Minibinder swaps against a putative thioredoxin-disulfide reductase from Rosoideae incertae sedis

Target sequence: MGEVWDLQYRVSKRRRSMALAKVQEIVSANPVVIFSERYESYSVCVKQLFFLKLGAPYKAIDLDDESDAIEIHAALAKWTGQMRLPSVFIGGKHIGDCLKTWDLHHEGKLVPLLTEAQVACPLAQVLTESPEDEFPQPTLEKRKSLE

Starting binder, 67 residues: MIEELKKLYKGGTLEERREVGEKLYKKYGHNPKIKELLSFLMYPMTPEKTLKKTILILIEEIKKAEQ

Predicted complex (target, then binder):
């Protein structure tokens, strides 16, 4: 009885330690990393910001595709204090979720962070942006409810 | 497949986007850039302007993948 529970605990702990190491390696190896869920609203929203508005390359880790998704999510939450996906990293530093990344973009601070991480943003100066493209779905009201 | 994307560029329902997107995913889903563009194409709430941009980039990336 106790031997079985102890084994299950040790296996679970090892998986979480391996997941944390995996996450940290990915973050250190890639200038921009987005941990996400492929079709989740905020995940798609922040990817569109980087890909379509900034033209900035990123490494996406969609937890939907990961056999250790639960362990990765738990490791991210423990490491960063952020429970929600997407979880965005630039230059090895945790930036935040979709809303925080969006706030930095609005404040003109996101492109400098990417530049510091050696990431080109070839689309960032284009004046074709519209308010619709800058206010991704879900709406600003959902933004308030997340606090 | 490029012709299907050109048709979607002129207008298409979500079901039409998903049909084309699943077909493209089977053939090009291993390509990370195309995979991401397909998620934008198939997402129900992507604004029309963003969809048109996504389709143009998809056409370019598929042409590159065929070289």
């Amino acid at each position: 009885m106790g031997e079985v529970w102890d084994l299950q605990y040790r296996v679970s702990k090892r998986r979480r330690s391996m997941a944390l190491a995996k996450v940290q390696e990915i973050v250190s190896a890639n200038p921009v990393v987005i941990f996400s869920e492929r079709y989740e609203s905020y995940s798609v929203c922040v990817k569109q910001l980087f890909f379509l508005k900034l033209g900035a390359p990123y490494k996406a880790i969609d937890l939907d595709d990961e056999s250790d998704a639960i362990e990765i999510h738990a490791a991210l939450a423990k490491w960063t204090g952020q429970m929600r996906l997407p979880s965005v990293f630039i230059g090895g530093k945790h930036i935040g979720d979709c809303l925080k990344t969006w706030d930095l973009h609005h404040e003109g601070k996101l492109v400098p962070l990417l530049t510091e991480a050696q990431v080109a943003c070839p689309l960032a100066q284009v004046l074709t942006e519209s308010p619709e493209d800058e206010f991704p779905q879900p709406t600003l009201e959902k933004r308030k409810s997340l606090e | 497949m490029i012709e299907e994307l050109k048709k979607l560029y002129k207008g298409g329902t979500l079901e039409e986007r998903r049909e084309v997107g699943e077909k493209l995913y089977k053939k090009y889903g291993h390509n990370p850039k195309i995979k991401e563009l397909l998620s934008f194409l198939m997402y129900p709430m992507t604004p029309e302007k963003t969809l048109k941009k996504t389709i143009l980039i998809l056409i370019e990336e598929i042409k590159k993948a065929e070289q």

The site combines a largely helical surface of the target (S41, V44, K47, Q48, F51, L52) with its loop residues R38, Y39 and Y58 and the acidic D62 and D65. The binder meets it mainly through helix 3 and the following loop. All structures and changes in binding here are computed, not measured. Swaps are always in the binder, and each round is compared with the reference, the best design so far.

Round 1. With Y25W+F40M, computed binding goes down. Binder Y25, in helix 2, has no steady target contact, whereas F40, in helix 3, rests against target K47, Q48, F51 and L52. A flexible methionine may fill that patch less well than a ring, but the variant has no reliable pose and neither swap is isolated.

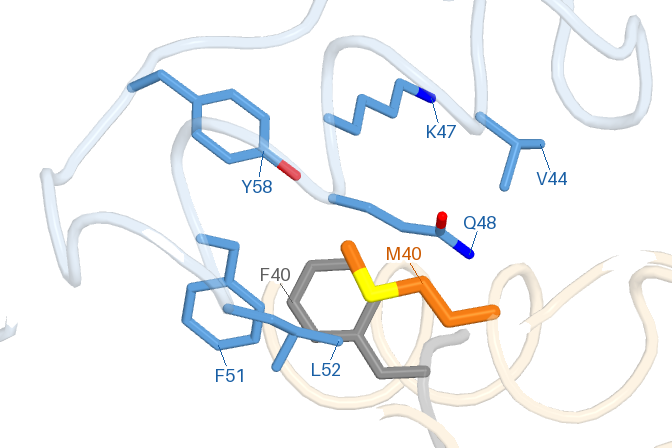
F40M near target K47, Q48, F51 and L52, with the old side chain gray, the new one orange and target residues blue. Throughout, dashed lines are the polar contacts of just the one model drawn; some don't hold up in repeat predictions, and the text doesn't count them.

Round 2. Predicted affinity is lower for K33Q+L37M. Both original helix 3 residues lie against target F51. The swaps remove a charge and a branched hydrophobic side chain, and with the new pose uncertain, either could be responsible.

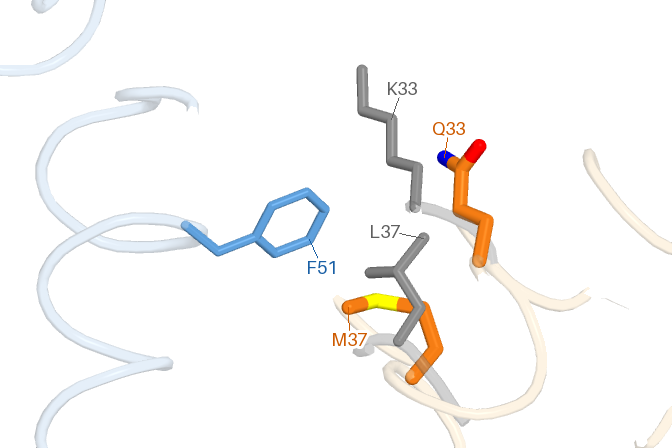
K33Q+L37M beside target F51.

Round 3. F40Y+K49P makes predicted affinity fall. The variant cannot be placed with confidence. Tyrosine brings a hydroxyl to a largely nonpolar contact, while proline could distort helix 4, where binder K49 only grazes target D133.

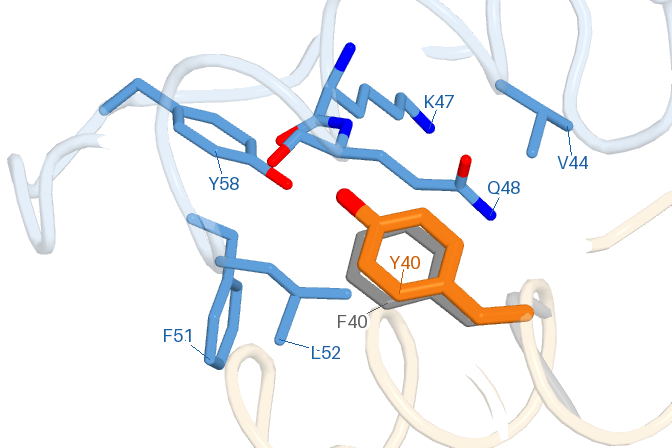
F40Y, overlaid on the earlier pose, near target K47, Q48, F51 and L52.

Round 4. S39T raises predicted affinity sharply. Like the serine, this helix 3 threonine sits against target R38 and Y39, and its extra methyl group probably makes the fit snugger. The gain comes despite binder Y43 losing its hydrogen bond to target S41. This design becomes the reference.

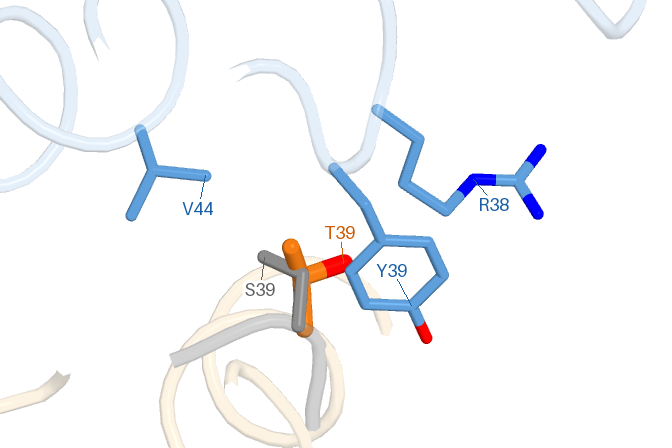
S39T with target R38, Y39 and V44.

Round 5. Computed binding goes far down with F40A+Y43F. No dependable pose emerges. Alanine removes the ring that spans four target residues, plausibly the larger loss. Loop residue Y43, which lies against target Y39, S41 and V44, gives up only its hydroxyl.

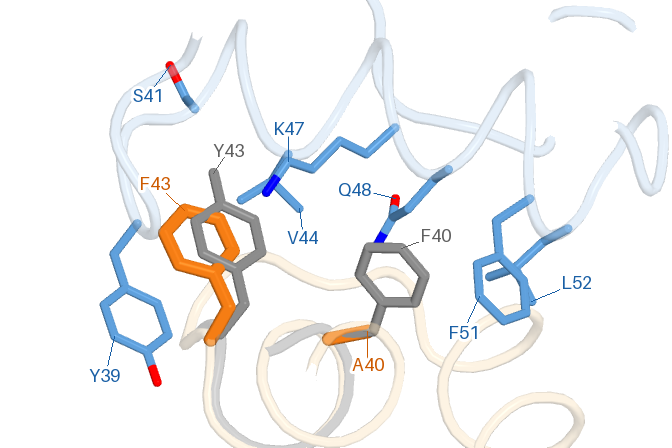
F40A+Y43F, overlaid on the earlier pose, with target Y39, S41, V44 and F51.

Round 6. For Y25F+Y43F, predicted affinity is lower. Binder position 25 loses a faint contact with target R38, and F43 keeps target S41 and V44 but no longer reaches Y39. These small losses may add up, although binder F40 gains contact with target V44.

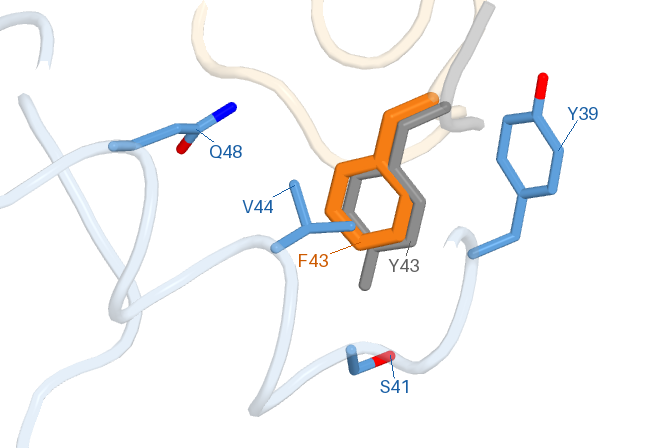
Y43F with target Y39, S41, V44 and Q48.

Round 7. Predicted affinity falls with L37T+P47Q. The shorter, more polar T37 only brushes target F51, and binder loop position 47 loses its contact with target P136. Binder E36 also stops packing against target K47 and F51, and binder T46 loses a hydrogen bond to target Q48. F40 again reaches target V44, but the interface seems looser overall.

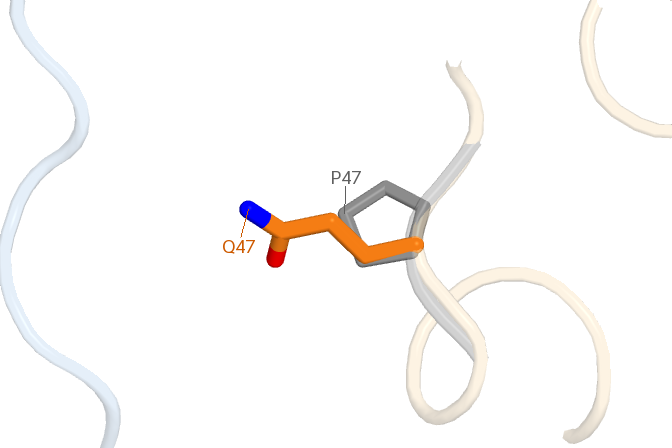
P47Q, with the old binder overlaid on the new pose and no target residue close enough to draw.

Round 8. L37A+F40R sends computed binding steeply down. The pair removes two hydrophobic contacts with target F51 and puts a positive charge near target K47. Both effects are plausible causes, though the variant has no trustworthy pose to confirm them.

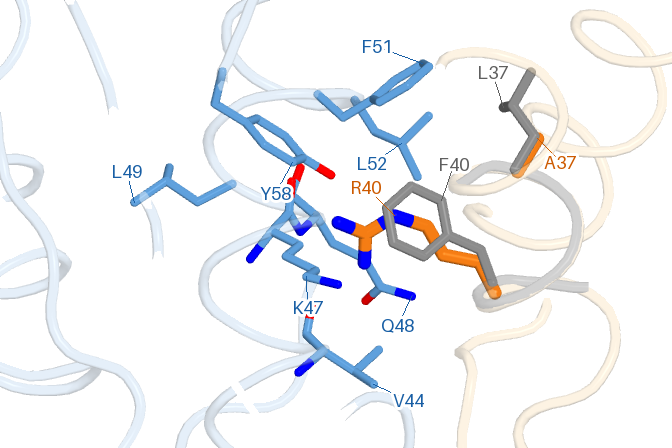
L37A+F40R, overlaid on the earlier pose, near target K47, F51 and L52.

Round 9. With E36D, computed binding goes up. In helix 3, the aspartate keeps all the glutamate's contacts: a salt bridge to target K47, a hydrogen bond to Y58, packing against those two and F51, and an unfavorable closeness to D62. The shorter side chain may let the helix settle closer, since binder F40 now reaches target V44, though that contact also appears in rounds 6 and 7. The reference now carries S39T+E36D.

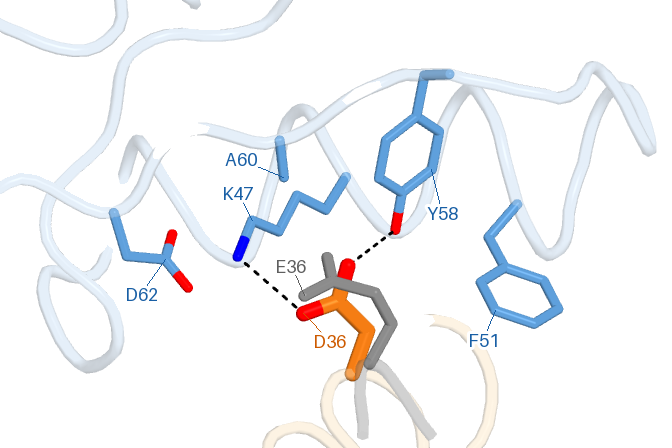
E36D with target K47, F51, Y58 and D62.

Round 10. Predicted affinity is far lower for F40R+Y43N. Binder F40 covers target V44, K47, Q48, F51 and L52, and Y43 rests on target S41 and V44. Replacing both rings with polar groups probably strips much of the nonpolar contact, but the resulting pose is unreliable.

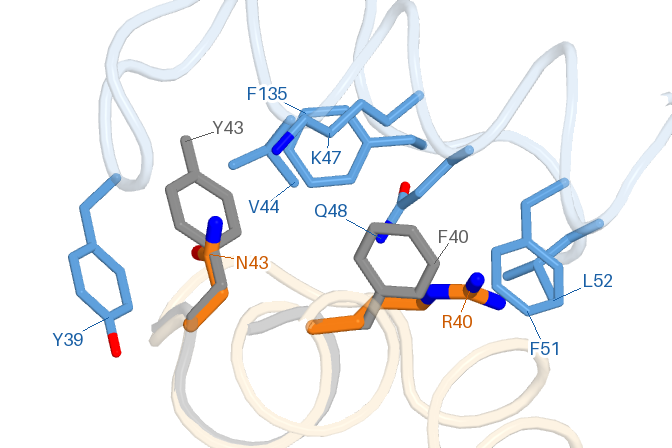
F40R+Y43N, overlaid on the earlier pose, with target V44, K47, Q48 and F51.

Round 11. K33M alone makes predicted affinity fall a long way. Methionine still lies against target F51, and the only contact lost is between binder D36 and that same ring. The contacts do not explain so large a drop. The lysine's charge may matter, although it forms no salt bridge with the target.

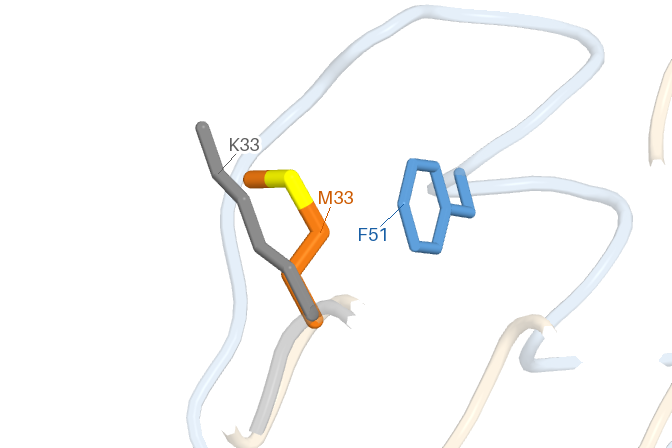
K33M beside target F51.

Round 12. Predicted affinity rises with Y43S+M45I. In the binder loop, S43 gives up the tyrosine's packing and only skims target V44. I45 settles against target S41, V44 and C45, where methionine has no steady contact. Binder K35 stops packing on target R38. The branched isoleucine appears to take over the patch, perhaps using room the serine frees, and both swaps join the reference.

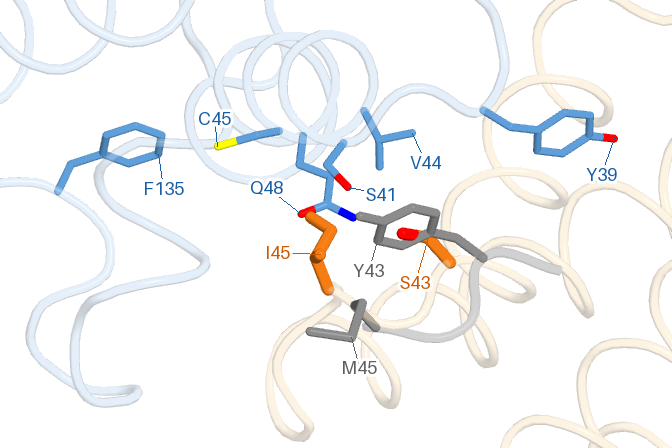
Y43S+M45I with target S41, V44 and C45.

Round 13. Under F40N+I45L, computed binding goes down heavily. Asparagine is small and polar for the patch around target F51, and leucine branches differently from the isoleucine on target S41, V44 and C45. Without a credible pose, their effects cannot be separated.

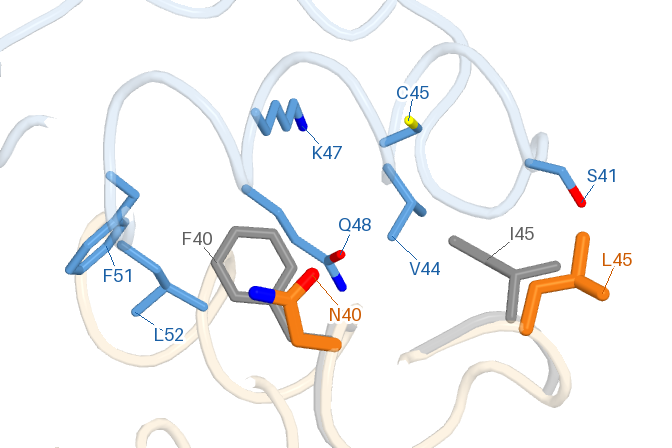
F40N+I45L, overlaid on the earlier pose, with target V44, C45, F51 and L52.

Round 14. K33W+K35N gives much lower predicted affinity. W33 keeps target F51 and adds P57. N35, also in helix 3, trades a like-charge approach to target R38 for a hydrogen bond, but forfeits salt bridges to target D62 and D65. Losing both lysines apparently outweighs the new contacts.

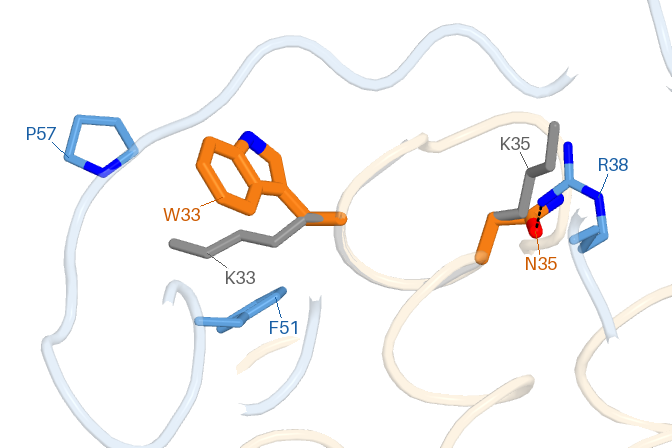
K33W+K35N, with the old binder overlaid on the new pose, near target R38, F51 and P57.

Round 15. Predicted affinity is higher with P47D+L56D. Neither the loop's D47 nor helix 4's D56 touches the target steadily; of the old residues, only P47 grazes target Q48. Binder I57 gains contact with target F51 as D36 loses it. The benefit looks indirect, perhaps a shift in helix 4, and both swaps enter the reference.

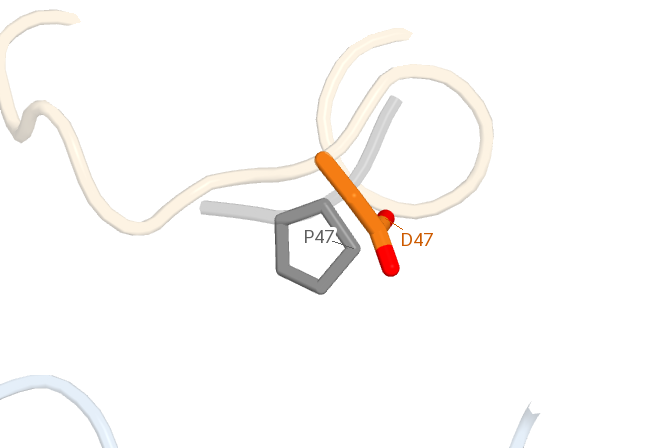
P47D, with the old binder overlaid on the new pose and no target residue close enough to draw.

Round 16. K49A leaves computed binding essentially unchanged. Alanine removes a salt bridge from helix 4 to target D133, which suggests that this pairing contributes little. The reference keeps K49.

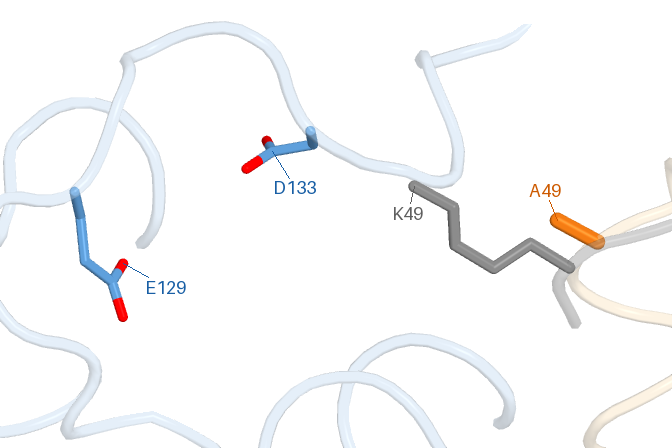
K49A with target E129 and D133.

The best design is the round 15 reference, carrying E36D+S39T+Y43S+M45I+P47D+L56D. Its modelled interface is confident, and its predicted affinity is far higher than at the start.

Final binder: MIEELKKLYKGGTLEERREVGEKLYKKYGHNPKIKDLLTFLMSPITDEKTLKKTIDILIEEIKKAEQ

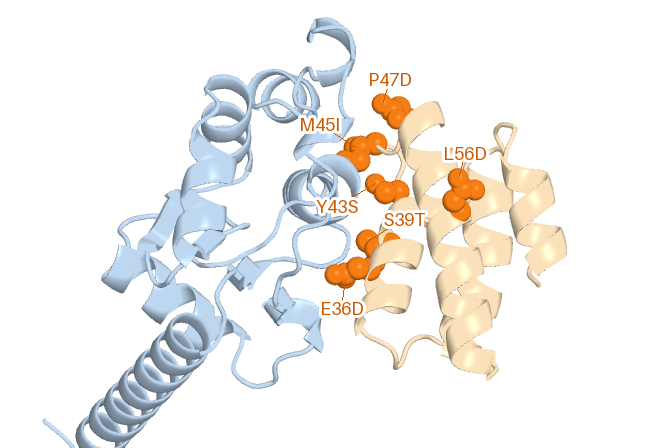
The final complex, with the target pale blue, the binder pale orange and side chains changed from the start as orange spheres.

For this target, the predictions favor a hydrophobic center: binder F40 across target V44, K47, Q48, F51 and L52, with L37 and I57 also on F51. Every variant replacing F40 or L37 has lower predicted affinity, though each includes a second swap. The neighboring patch of target S41, V44 and C45 suits a branched I45, favored together with a small S43.

Around that center, single swaps support threonine at binder position 39, against target R38 and Y39, and aspartate at 36, paired with target K47 and Y58. They also favor lysine over methionine at 33. Binder K35 supplies a salt bridge to target D65, while T46 and K53 hydrogen-bond to target Q48 and the L52 backbone. The aspartates at binder positions 47 and 56 help as a pair, and K49 appears dispensable. The models argue against shrinking or adding polarity to positions 37 and 40, and against trading the lysines at 33 and 35 for neutral side chains.